The starting design is a 67-residue minibinder that lays its first and third helices against a loop-rich surface of its target, an anaerobic ribonucleoside-triphosphate reductase-activating protein from unclassified Candidatus Dependentiae.

Target: MHGYIARICTSFIDYPDHTSIAIYLSGCSLRCPHCQNKELWEKENGTLMSLDQVLQKVKEHPLADSVVFLGGEPTDQMDFLIALCKEITAKTDKTIVLYTGREYEVLPHDLLKSLSLIVCGPYRQELHVDAWPASTNQRVFKKEAGQWKS

Starting design: NYPYESPEIMERLQELKDIGEAFMLGKMSLEEYRKEARRLEKEVGGDLFFRRIYDHIQKIVRKFLAQ

Predicted complex (target, then binder):
Amino acid sequence: MHGYIARICTSFIDYPDHTSIAIYLSGCSLRCPHCQNKELWEKENGTLMSLDQVLQKVKEHPLADSVVFLGGEPTDQMDFLIALCKEITAKTDKTIVLYTGREYEVLPHDLLKSLSLIVCGPYRQELHVDAWPASTNQRVFKKEAGQWKS
Amino acid sequence: NYPYESPEIMERLQELKDIGEAFMLGKMSLEEYRKEARRLEKEVGGDLFFRRIYDHIQKIVRKFLAQ
């Protein structure tokens, strides 16, 4: 199974108080106004990678305690995203964070099972704040004792 | 209070992560890691964001050493 990946890099800011591997998936159908990642709207601006290739990149970073999925829209590659989250959970001790322009209520349960934290909703520049998350419409969901809380 | 627009602090955090990983992967000695981590702390350790991540990384390295 393969997916389109734009970049894999360290993040100190996308999951507060954590050191993360950020995985940017290319491809996005949402077309949000003032999108800061327009180069990621087209899948083909990323590289096709297998589950095993991505997992190897994740394992190369023993100091990262987490994986953060960002990019265009990670849920536009839903089958790959779910499969990759399952592999990370099975083969590492890293927690998983998702940024999505979609609402929490439409996310499939198979995805939710693997996640520890979700930032839902599109970035809206007119609602920008100098904080995390970066716009006030975005909702944060955190899994505590097997239950999602916001 | 969104934490970061300092390119210098981000570069120093990247350095800290890289040497910590080099140590954990057996590519750098413990003494060399400690020397370089202390240098980074002296140079930018007054920055609150750097210090939070530095302390977090030191906890991870400490747990690795306890094995």

The binder's L13, F49 and I53 gather around target F12, while its K17, E21, M24, I57 and I60 meet target L63. Every structure and effect on binding described here is a computed estimate, and nothing has been measured.

## Position 57

Q: Binder I57, in helix 3, rests against target L63. What does I57M do?

A: It is predicted to improve binding and is carried forward. M57 keeps L63 and also reaches target F12, probably because its longer, flexible side chain can bridge the two hydrophobic residues.

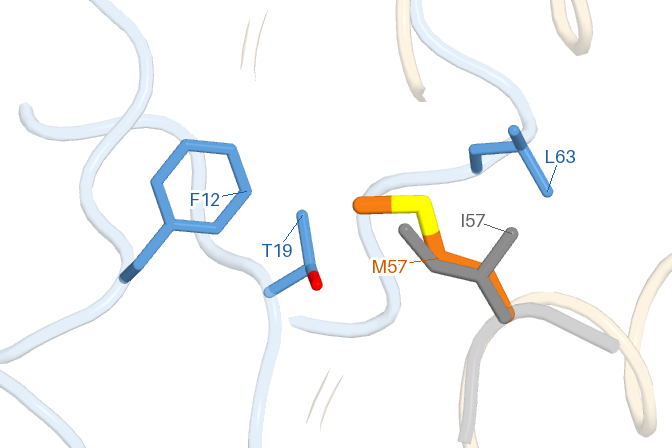
I57M near target F12, T19 and L63, with the old side chain gray, the new one orange and target residues blue. Here and below, any dashes link polar atoms that lie close in one sampled model; some don't hold up in repeat predictions, and the text doesn't count them.

## Position 20

Q: Binder G20, in helix 1, only grazes target L63. How does G20K fare?

A: Computed binding goes down sharply, and the binder can no longer be placed reliably. There is probably no room here for a long, charged side chain.

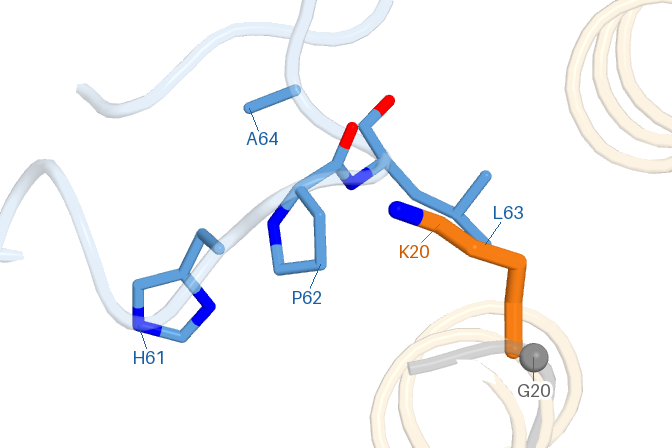
G20K laid onto the earlier pose, near target H61, P62, L63 and A64.

## Position 16

Q: Binder L16, also in helix 1, just brushes target L63. What follows from L16I?

A: The variant is predicted to bind far worse. The binder sits differently, with I16 against target F12. Branching close to the backbone may disturb the helix or its packing.

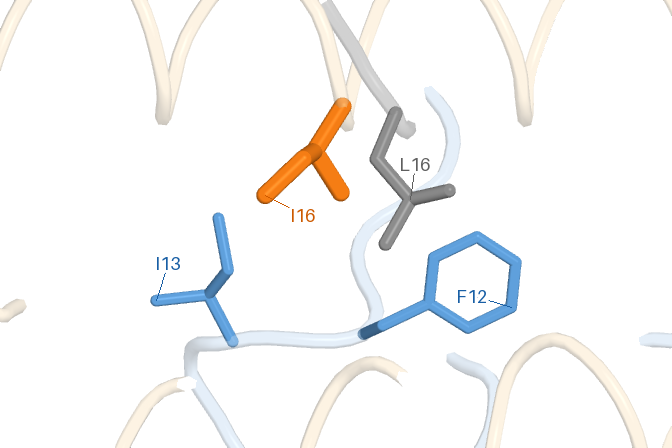
L16I near target F12 and I13, with the old binder laid onto the new pose.

## Position 60

Q: Binder I60, in helix 3, leans on target L63. What happens with I60F?

A: It is predicted to impair binding. F60 loses L63 and lies against target D65, which suggests the ring fits poorly and gives up a useful hydrophobic contact.

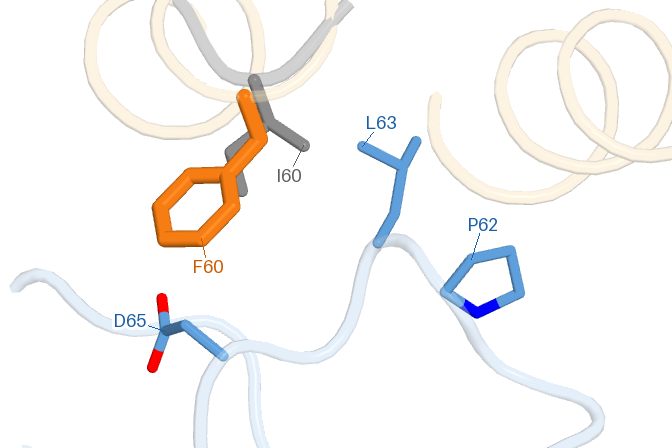
I60F near target P62, L63 and D65.

## Position 49

Q: Binder F49, in helix 3, touches target F12. What is the effect of F49K?

A: Computed binding stays about level, and the mutation is not kept. K49 finds no lasting partner, so the other residues around F12 apparently suffice.

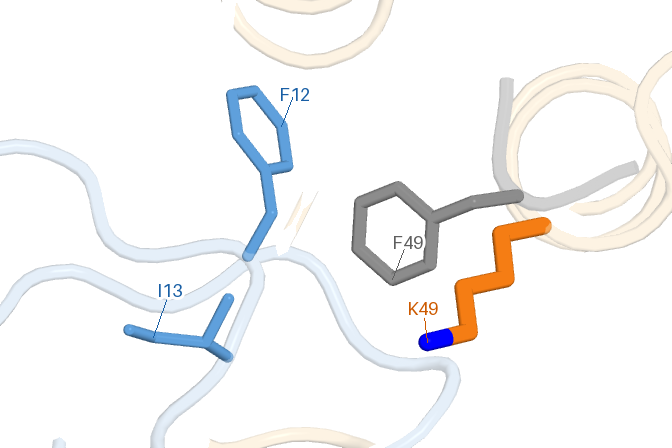
F49K near target F12 and I13.

## Position 3

Q: In the best design so far, binder loop residue P3 meets target D130. What does P3S do?

A: Predicted binding is much the same, and proline stays. S3 makes no stable contact, while binder Y4 picks up target I13. The loop seems adaptable.

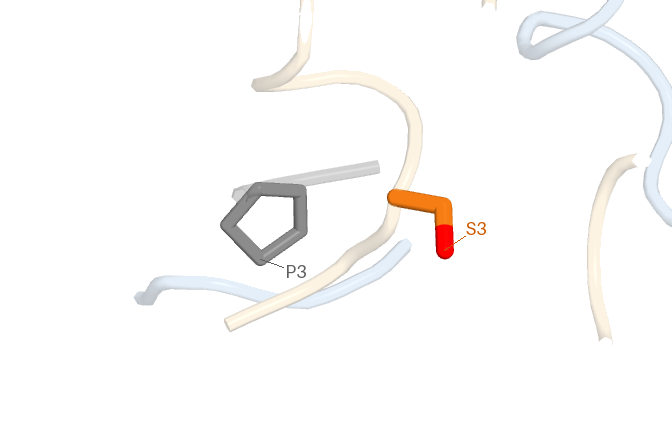
P3S, with the old binder laid onto the new pose and no target residue close enough to draw.

## Position 20 again

Q: Binder G20 still grazes target L63. How does G20A fare?

A: This is a poorer predicted binder, even though A20 and binder K17 both gain contact with L63. Taken with the lysine result, this suggests that even a methyl group crowds the helix's close approach.

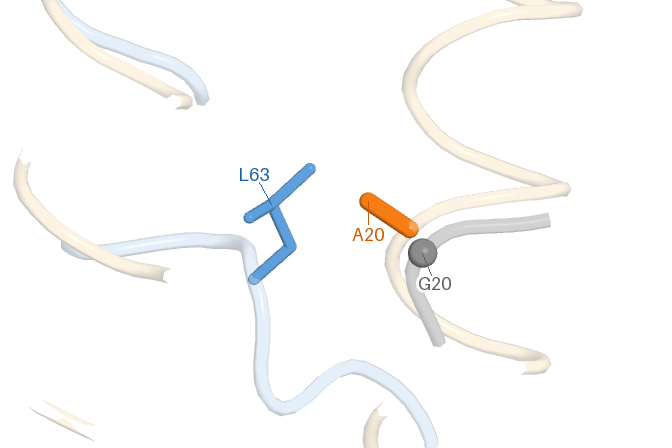
G20A beside target L63.

## Position 56

Q: Binder H56, in helix 3, touches and hydrogen-bonds to target D65. What comes of H56R?

A: It is predicted to boost binding and is kept. R56 hydrogen-bonds to the backbone of target D17 and lies along target H18. Its reach and positive charge may suit this acidic area.

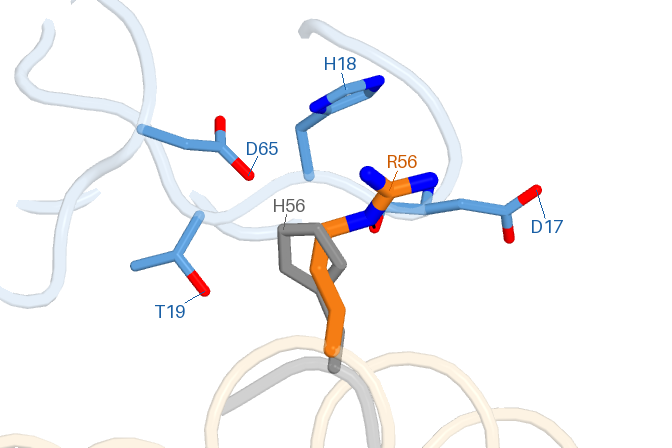
H56R near target D17, H18, T19 and D65.

## Positions 17 and 25

Q: In helix 1, binder K17 hydrogen-bonds to target T10 and H61 and touches F12 and T19, while binder L25 rests on target P62. What does K17F+L25K do?

A: Computed binding goes up, and both mutations are kept. F17 nestles among target T10, F12, T19, H61, L63 and A64. K25 retains P62 and hydrogen-bonds to the backbone of target E60. Binder Q14 now bonds to T10, while binder R56 loses its backbone hydrogen bond. A ring plausibly suits this largely nonpolar pocket, but neither mutation can be credited alone.

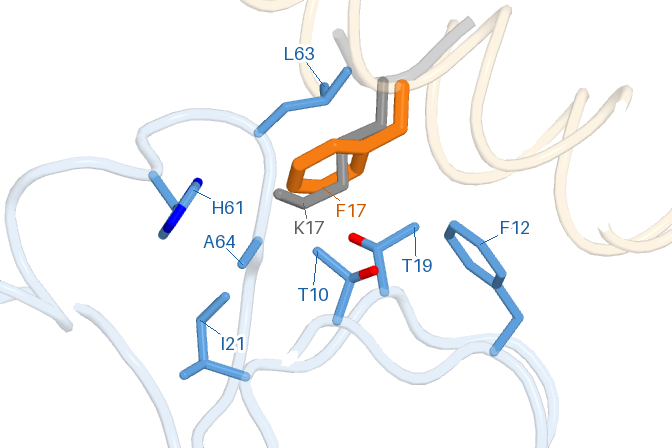
K17F amid target T10, F12, T19, I21, H61, L63 and A64.

## Position 54

Q: Binder Y54, in helix 3, has no persistent contact with the target. What happens with Y54F?

A: Predicted binding is essentially unchanged, and tyrosine stays. F54 is likewise out of contact, so the hydroxyl probably matters little here.

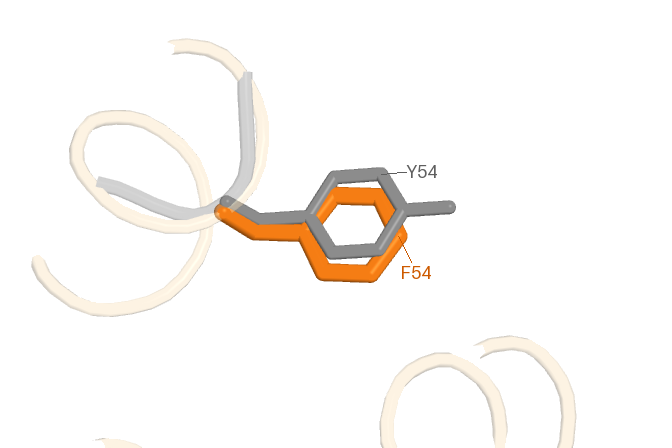
Y54F, with no target residue close enough to draw.

## Positions 5 and 56

Q: Binder loop residue E5 has no regular target partner. Binder R56 now touches target D17 and H18 and forms a salt bridge with D65. How does E5A+R56H fare?

A: It is predicted to bind about as well and is not adopted. A5 stays clear of the target. H56 hydrogen-bonds to target D17, T19 and D65, perhaps making up for the salt bridge.

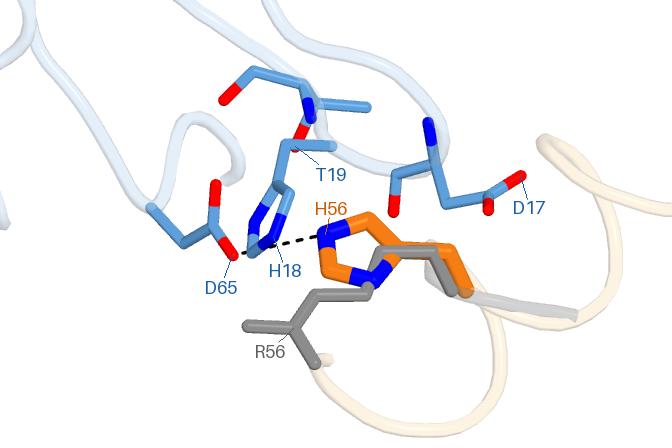
R56H near target D17, H18, T19 and D65.

## Position 56 alone

Q: With binder R56 still paired with target D65, what does R56H do by itself?

A: Again computed binding holds steady, and arginine stays. H56 hydrogen-bonds to D65 and the backbone of target D17. Arginine's earlier advantage seems to depend on the surrounding residues.

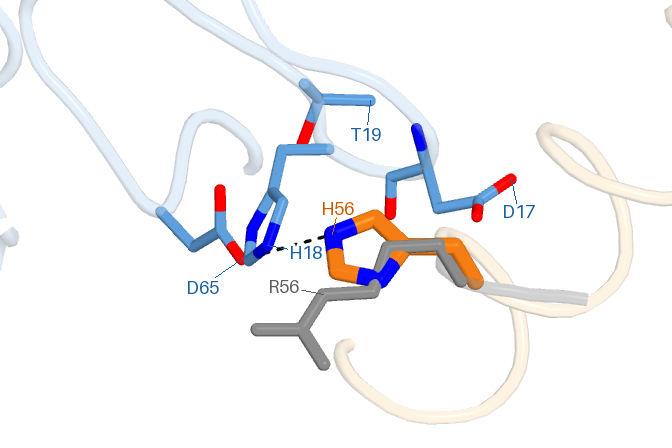
R56H on its own, near target D17, H18, T19 and D65.

## Position 13

Q: Binder L13, in helix 1, sits against target F12. What follows from L13N?

A: It is predicted to diminish binding. N13 still touches F12, but a small polar amide is probably a poorer partner for the ring than leucine.

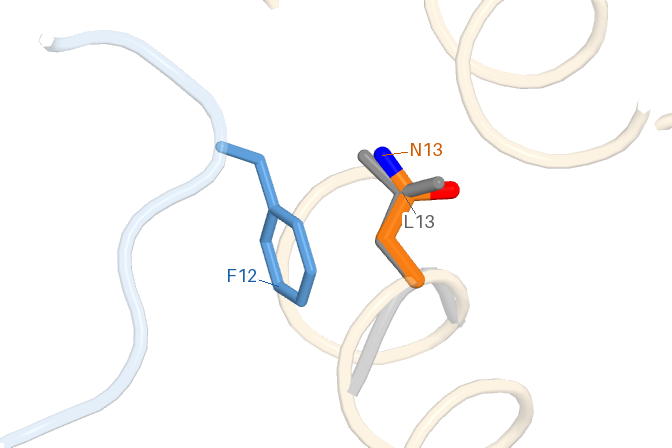
L13N beside target F12.

## Position 17

Q: Binder F17 fills the pocket of target T10, F12, T19, H61, L63 and A64. What does F17Y do?

A: The variant is predicted to bind worse. Y17 hydrogen-bonds to H61 but loses T19. The new bond may not repay the cost of fitting a hydroxyl into the pocket.

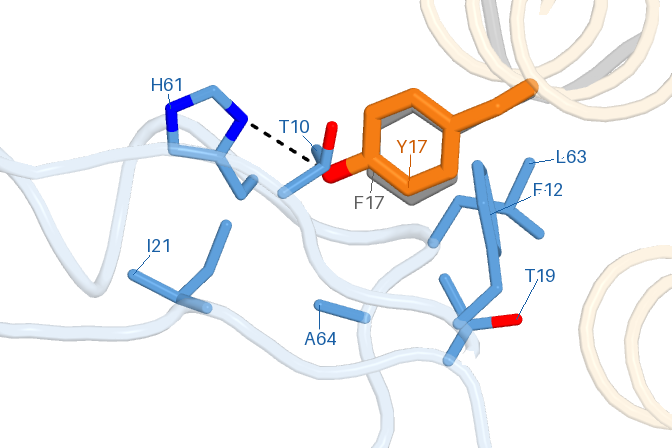
F17Y amid target T10, F12, T19, I21, H61, L63 and A64.

## Position 2

Q: Binder loop residue Y2 lies against target W132. How does Y2L fare?

A: Computed binding hardly moves, and tyrosine stays. L2 meets target D130 instead, so the aromatic pairing appears dispensable.

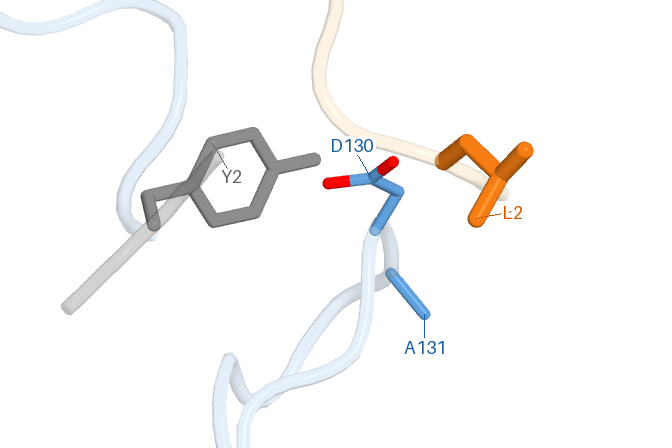
Y2L near target D130 and A131, with the old binder laid onto the new pose.

## Position 60 again

Q: Binder I60 now touches target L63 and D65. What happens with I60L?

A: It is a comparable predicted binder, and isoleucine stays. L60 keeps both contacts, which suggests that a similarly sized aliphatic residue fits where phenylalanine does not.

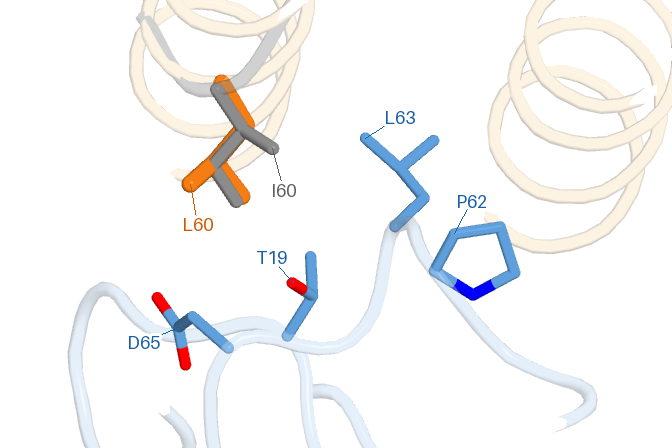
I60L near target T19, P62, L63 and D65.

## What the target wants

The best design carries K17F+L25K+H56R+I57M. It is predicted to bind far better than the starting design, with a confidently modelled interface.

Final design: NYPYESPEIMERLQELFDIGEAFMKGKMSLEEYRKEARRLEKEVGGDLFFRRIYDRMQKIVRKFLAQ

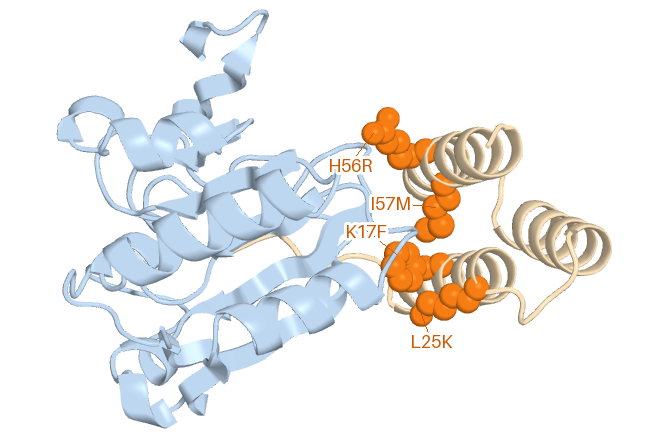
The final complex, with the target pale blue, the binder pale orange and side chains that differ from the start as orange spheres.

The predictions favor hydrophobic cover over target F12 and L63. On the binder, that means leucine at 13, phenylalanine at 17, methionine at 57, and isoleucine or leucine at 60. Glycine at 20 and leucine at 16 are best preserved, although both hardly touch the target.

Around this core, the modelled interface uses arginine or histidine at binder position 56 to engage target D17 and D65, and lysine at 25 to reach the backbone of target E60. Binder E21, M24, R52 and I53 also make contacts but remain untested. Positions 2, 3, 5, 49 and 54 tolerate the substitutions tried.

The predictions disfavor adding a side chain at binder position 20, isoleucine at 16, a polar amide at 13, a hydroxyl on the ring at 17 and a bulky ring at 60.